Minibinder variants against Burkholderiales chorismate mutase

The target was chorismate mutase from Burkholderiales, possibly a single domain of it.

Target sequence: MSTVVVQHCDTMADVRRHIDALDDRIVALLAERSGYVAQAARIKQRADQVYDQARIDFIIDRVRAQARQAGAPEAVMEATYRAMIAAFIEFEQGEFARLKEGAGS

Starting binder: SPMTAEELILRLEEEQFRISQARNLRQLFRAGRRFKGYYREVMRRFGETDPAAKREALGLFEISGIMFNRQRARHIAAEARRRRQ

All structures were predicted and all outcomes came from comparing computed scores, with nothing measured.

Trial 1 made E56→T and I66→W in the binder's third helix, where E56 lay against target Q53 and I66 against target A86. The variant was superior by the score and became the incumbent, the base for further mutations. T56 kept its neighbour, while W66 spread over target A86, A87 and E90. The broad ring probably covered that helix better, though neither mutation was tested alone.

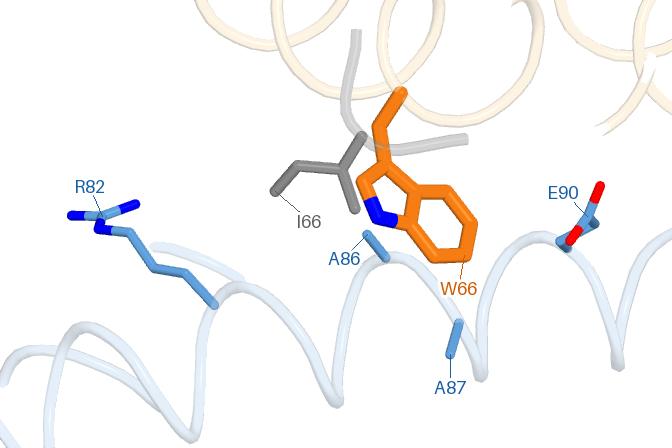
I66→W near target R82, A86, A87 and E90, with the old side chain gray, the new orange and the target's residues blue. Here and below, any dashes link polar atoms that lie close in one sampled model; a bond that most other predictions lack is treated as absent in the text.

Trial 2 combined W66→F, on that same patch, with Q71→N, whose glutamine hydrogen-bonded to target E90. By the score it was inferior. N71 kept the bond and binder R74 gained a salt bridge to that glutamate, but F66 reached only target A86, suggesting that the lost coverage mattered.

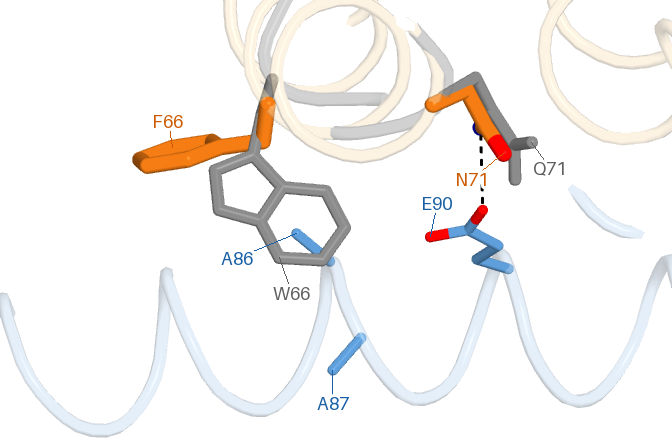
W66→F and Q71→N beside target A86, A87 and E90.

Trial 3 tried E13→F and R70→I. E13, in the binder's first helix, sat against the similarly charged target D48, and R70 formed a salt bridge with target E90. The pair scored as far inferior. The binder could not be placed reliably, so no contacts explained the result, although isoleucine cannot form a salt bridge.

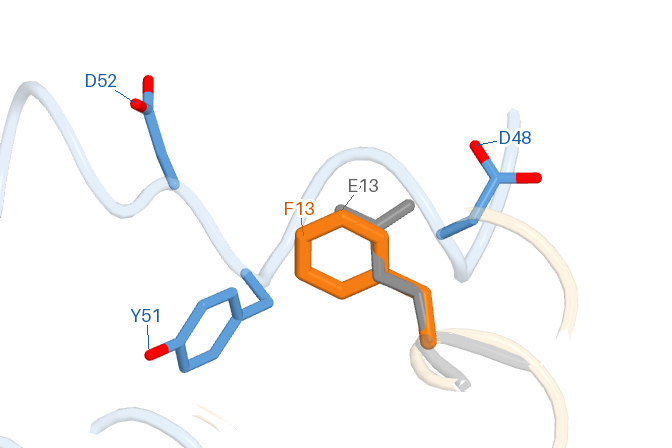
E13→F overlaid on the incumbent's pose, with target D48, Y51 and D52.

Trial 4 made W66→K and R70→G, replacing the ring over target A86, A87 and E90 and the arginine paired with E90. It was far inferior by the score, with no trustworthy complex. Lost packing, lost charge pairing or glycine's tendency to loosen helices could have contributed.

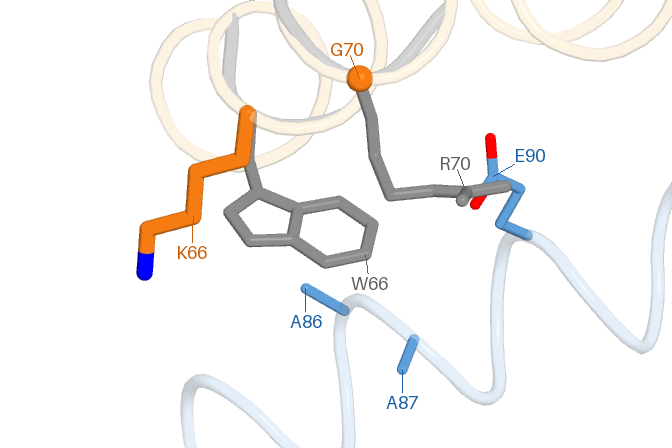
W66→K and R70→G overlaid on the incumbent's pose, with target A86, A87 and E90.

Trial 5 brought E13→K, I63→T and Q71→K. E13 adjoined target D48, I63 rested on target Y51, A86 and I89, and Q71 hydrogen-bonded to target E90. Far superior by the score, this became the incumbent. K13 lay against target D48 and Y51, T63 retained target Y51 and A86, and K71 formed a salt bridge with target E90. Relief of repulsion near target D48 was a plausible cause, but was not isolated.

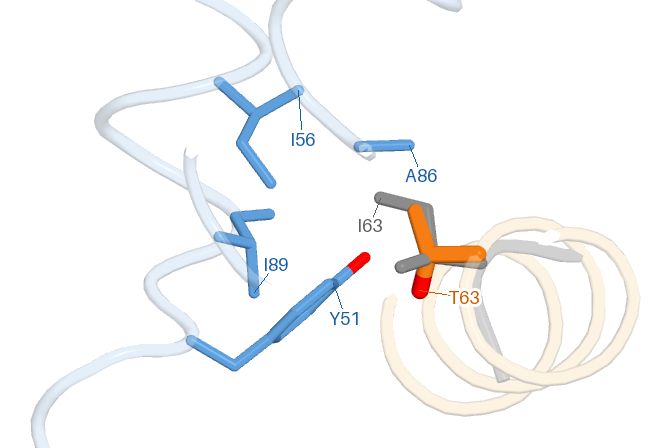
I63→T among target Y51, I56, A86 and I89.

Trial 6 paired L10→F, at a contact with target D48, and R70→K, at the salt bridge to target E90. The score was essentially level, and the incumbent stayed. Both new residues preserved those interactions, suggesting some freedom in side-chain shape when the chemistry was conserved.

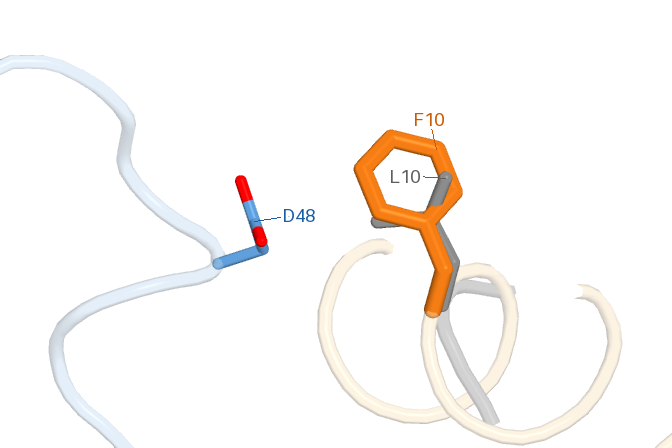
L10→F next to target D48.

Trial 7 made M67→I and the reversion K71→Q. M67 touched target I89 and E90, and K71 was paired with the latter. The result was superior by the score, and both mutations were carried forward. I67 touched only target E90, to which Q71 again hydrogen-bonded. These contacts did not explain the gain, but the salt bridge from position 71 appeared dispensable.

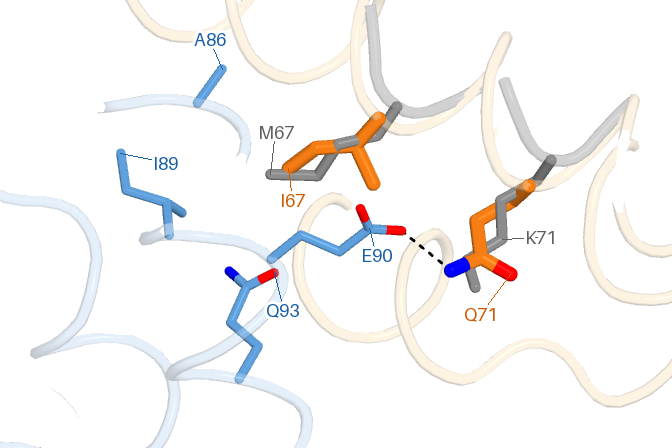
M67→I and K71→Q with target A86, I89, E90 and Q93.

Trial 8 tested K13→F and Q21→R. K13 leaned on target D48 and Y51 and now hydrogen-bonded to the tyrosine's backbone, while Q21 met target A97. The score rated it far inferior. Its placement was uncertain, as with the F13 variant in trial 3. Phenylalanine may have suited this polar spot poorly, though each time another mutation came with it.

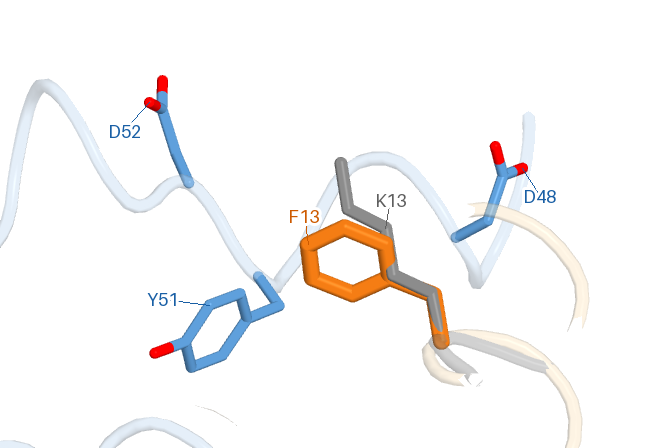
K13→F overlaid on the incumbent's pose, with target D48, Y51 and D52.

Trial 9 introduced F17→Y and R55→M. F17 nestled among target A47, Q93, F96 and A97, and R55 formed a salt bridge with target D57. This proved inferior by the score. Y17 kept the same neighbours, but M55 only grazed target Q53, and binder K13 lost its backbone bond. The missing salt bridge was a likely cost, without clearing the added hydroxyl.

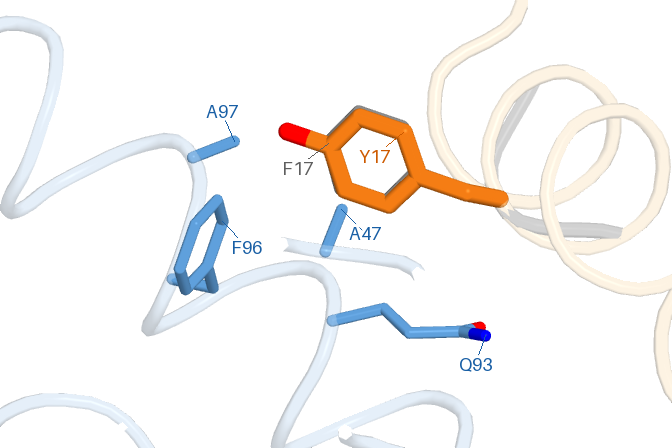
F17→Y among target A47, Q93, F96 and A97.

Trial 10 made Q21→E and L60→H. Q21 touched target A97, while L60 lay against target Y51 and hydrogen-bonded to it through the binder's backbone. By the score the variant was far inferior, and no dependable arrangement emerged. Polar histidine may have been a poor partner for the tyrosine ring, or the added acid unwelcome.

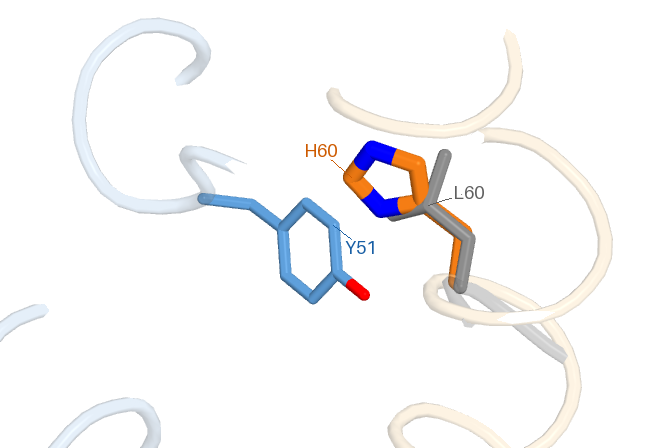
L60→H overlaid on the incumbent's pose, with target Y51.

Trial 11 applied L10→S and I67→K to the nonpolar residues resting on target D48 and E90, respectively. It scored as far inferior, leaving the binder's position unresolved. These sites perhaps needed nonpolar bulk despite their acidic neighbours.

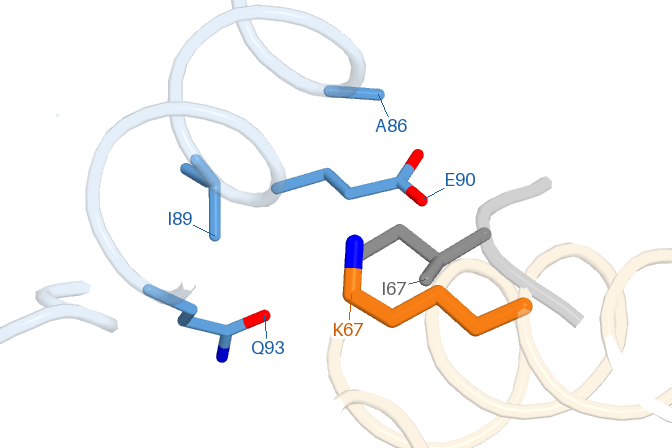
I67→K near target A86, I89, E90 and Q93.

Trial 12 combined K13→I, S20→T and T63→M. K13 engaged target D48 and Y51, S20 hydrogen-bonded to target Q93, and T63 now contacted target Y51, A86 and I89. The combination was far inferior by the score. Without a reliable complex, losing lysine's hydrogen bond and crowding at binder positions 20 or 63 remained only possible explanations.

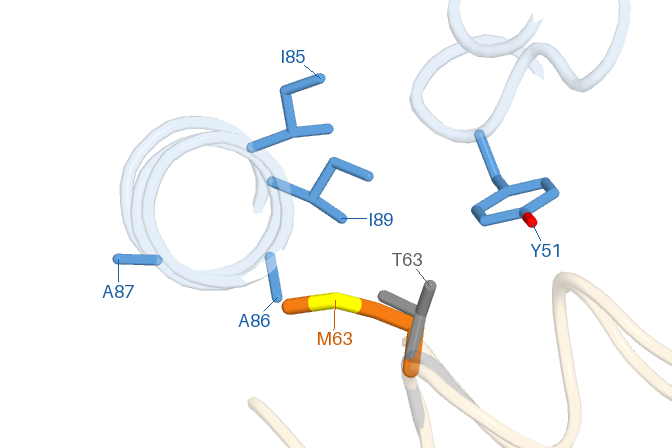
T63→M overlaid on the incumbent's pose, with target Y51, I85, A86, A87 and I89.

Trial 13 tried F17→M and L60→V, changing the ring among target A47, Q93, F96 and A97 and the leucine on target Y51. The score marked it far inferior. V60 kept leucine's contacts, but M17 no longer reached target F96 or A97, and binder T56 left target Q53. A flexible methionine probably filled the patch less well than an aromatic ring, though valine may have shared the blame.

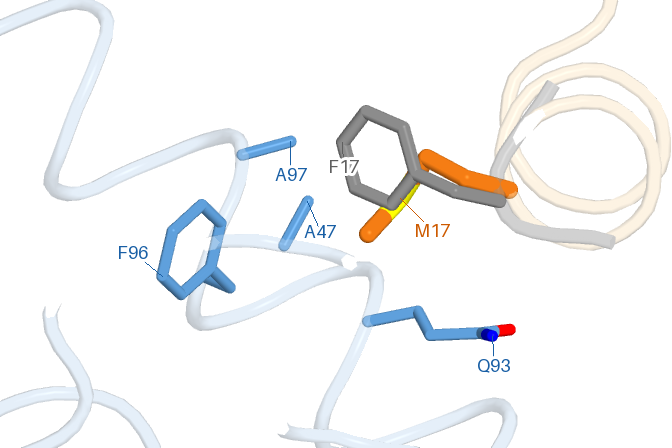
F17→M with target A47, Q93, F96 and A97.

Trial 14 made R55→E, at the salt bridge to target D57, and G59→A, where the binder's backbone hydrogen-bonded to target Y51. This was far inferior by the score. E55 found no lasting partner, A59 merely brushed target Y51 and Q53, and binder K13 and L60 lost their hydrogen bonds to that tyrosine. Charge repulsion and an added methyl in a tight space could both have disturbed the fit.

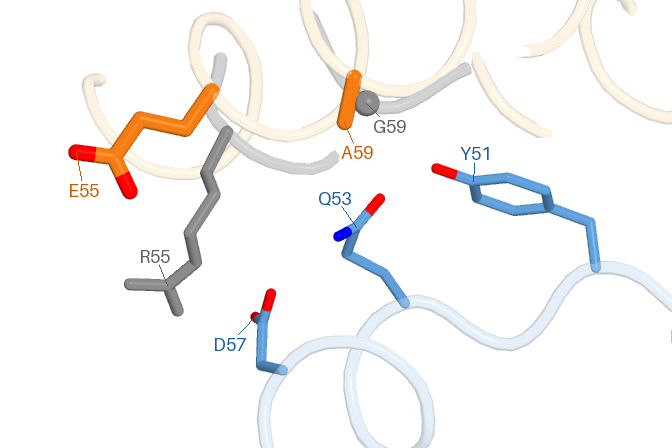
G59→A and R55→E beside target Y51, Q53 and D57.

Trial 15 paired R55→Y with T63→I, altering the partner of target D57 and the threonine against target Y51, A86 and I89. It came out far inferior by the score, with no credible placement. Earlier incumbents had accommodated I63, so losing the arginine seemed the likelier cause.

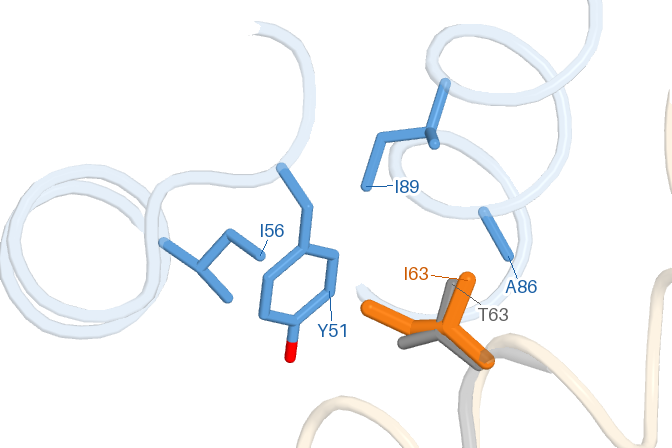
T63→I overlaid on the incumbent's pose, with target Y51, I56, A86 and I89.

Trial 16 tested F17→S and R70→I, at the ring contacting target A47, Q93, F96 and A97 and the arginine bridging to target E90. By the score it was far inferior, and the binding geometry was uncertain. Presumably serine was too small to replace the ring, while isoleucine offered no charge.

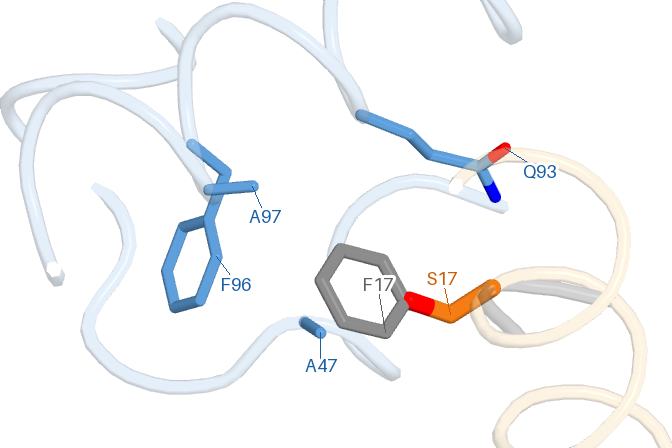
F17→S overlaid on the incumbent's pose, with target A47, Q93, F96 and A97.

Trial 17 made K13→G and E62→F. K13 contacted target D48 and Y51, whereas E62 had no consistent partner on the target. The variant scored as far inferior and yielded no convincing complex. Removing lysine's contacts and weakening its helix seemed plausible causes, although F62 could also have interfered.

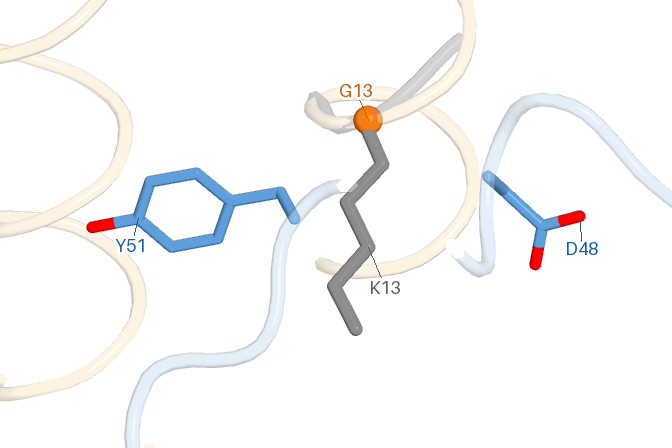
K13→G overlaid on the incumbent's pose, with target D48 and Y51.

The best design overall came from trial 7 and was far superior to the start by the score. It carried E13→K, E56→T, I63→T, I66→W and M67→I.

Final binder: SPMTAEELILRLKEEQFRISQARNLRQLFRAGRRFKGYYREVMRRFGETDPAAKRTALGLFETSGWIFNRQRARHIAAEARRRRQ

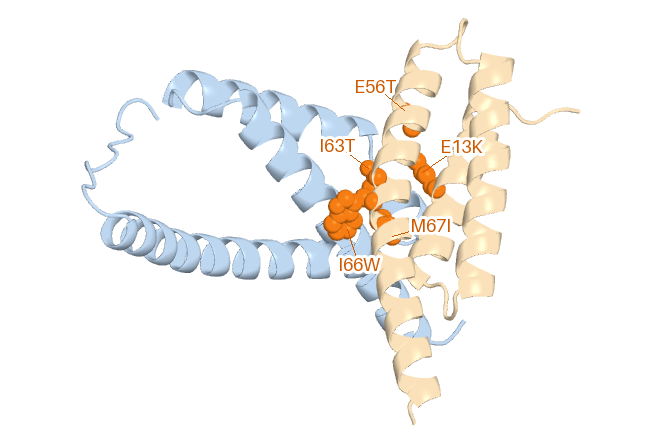
The final complex, with the target pale blue, the binder pale orange and side chains differing from the start as orange spheres.

The predictions favored a binder that met the target's acids with positive side chains: K13 near target D48, R55 at target D57, and arginine or lysine at position 70 for target E90. They favored aromatic coverage, with F17 against target A47, Q93, F96 and A97, and W66 over target A86 and A87. Around target Y51, the preferred binder residues were a tiny G59, a nonpolar L60 and a compact T63. Binder L10 (or phenylalanine) and I67 supplied packing, while Q16, S20 and Q71 supplied hydrogen bonds.

The predictions argued against acids at binder positions 13 and 55, uncharged replacements at 13, 55 and 70, smaller side chains at 17 and 66, and added bulk at 59. Because mutations always came in combination, each single-position preference remained an inference.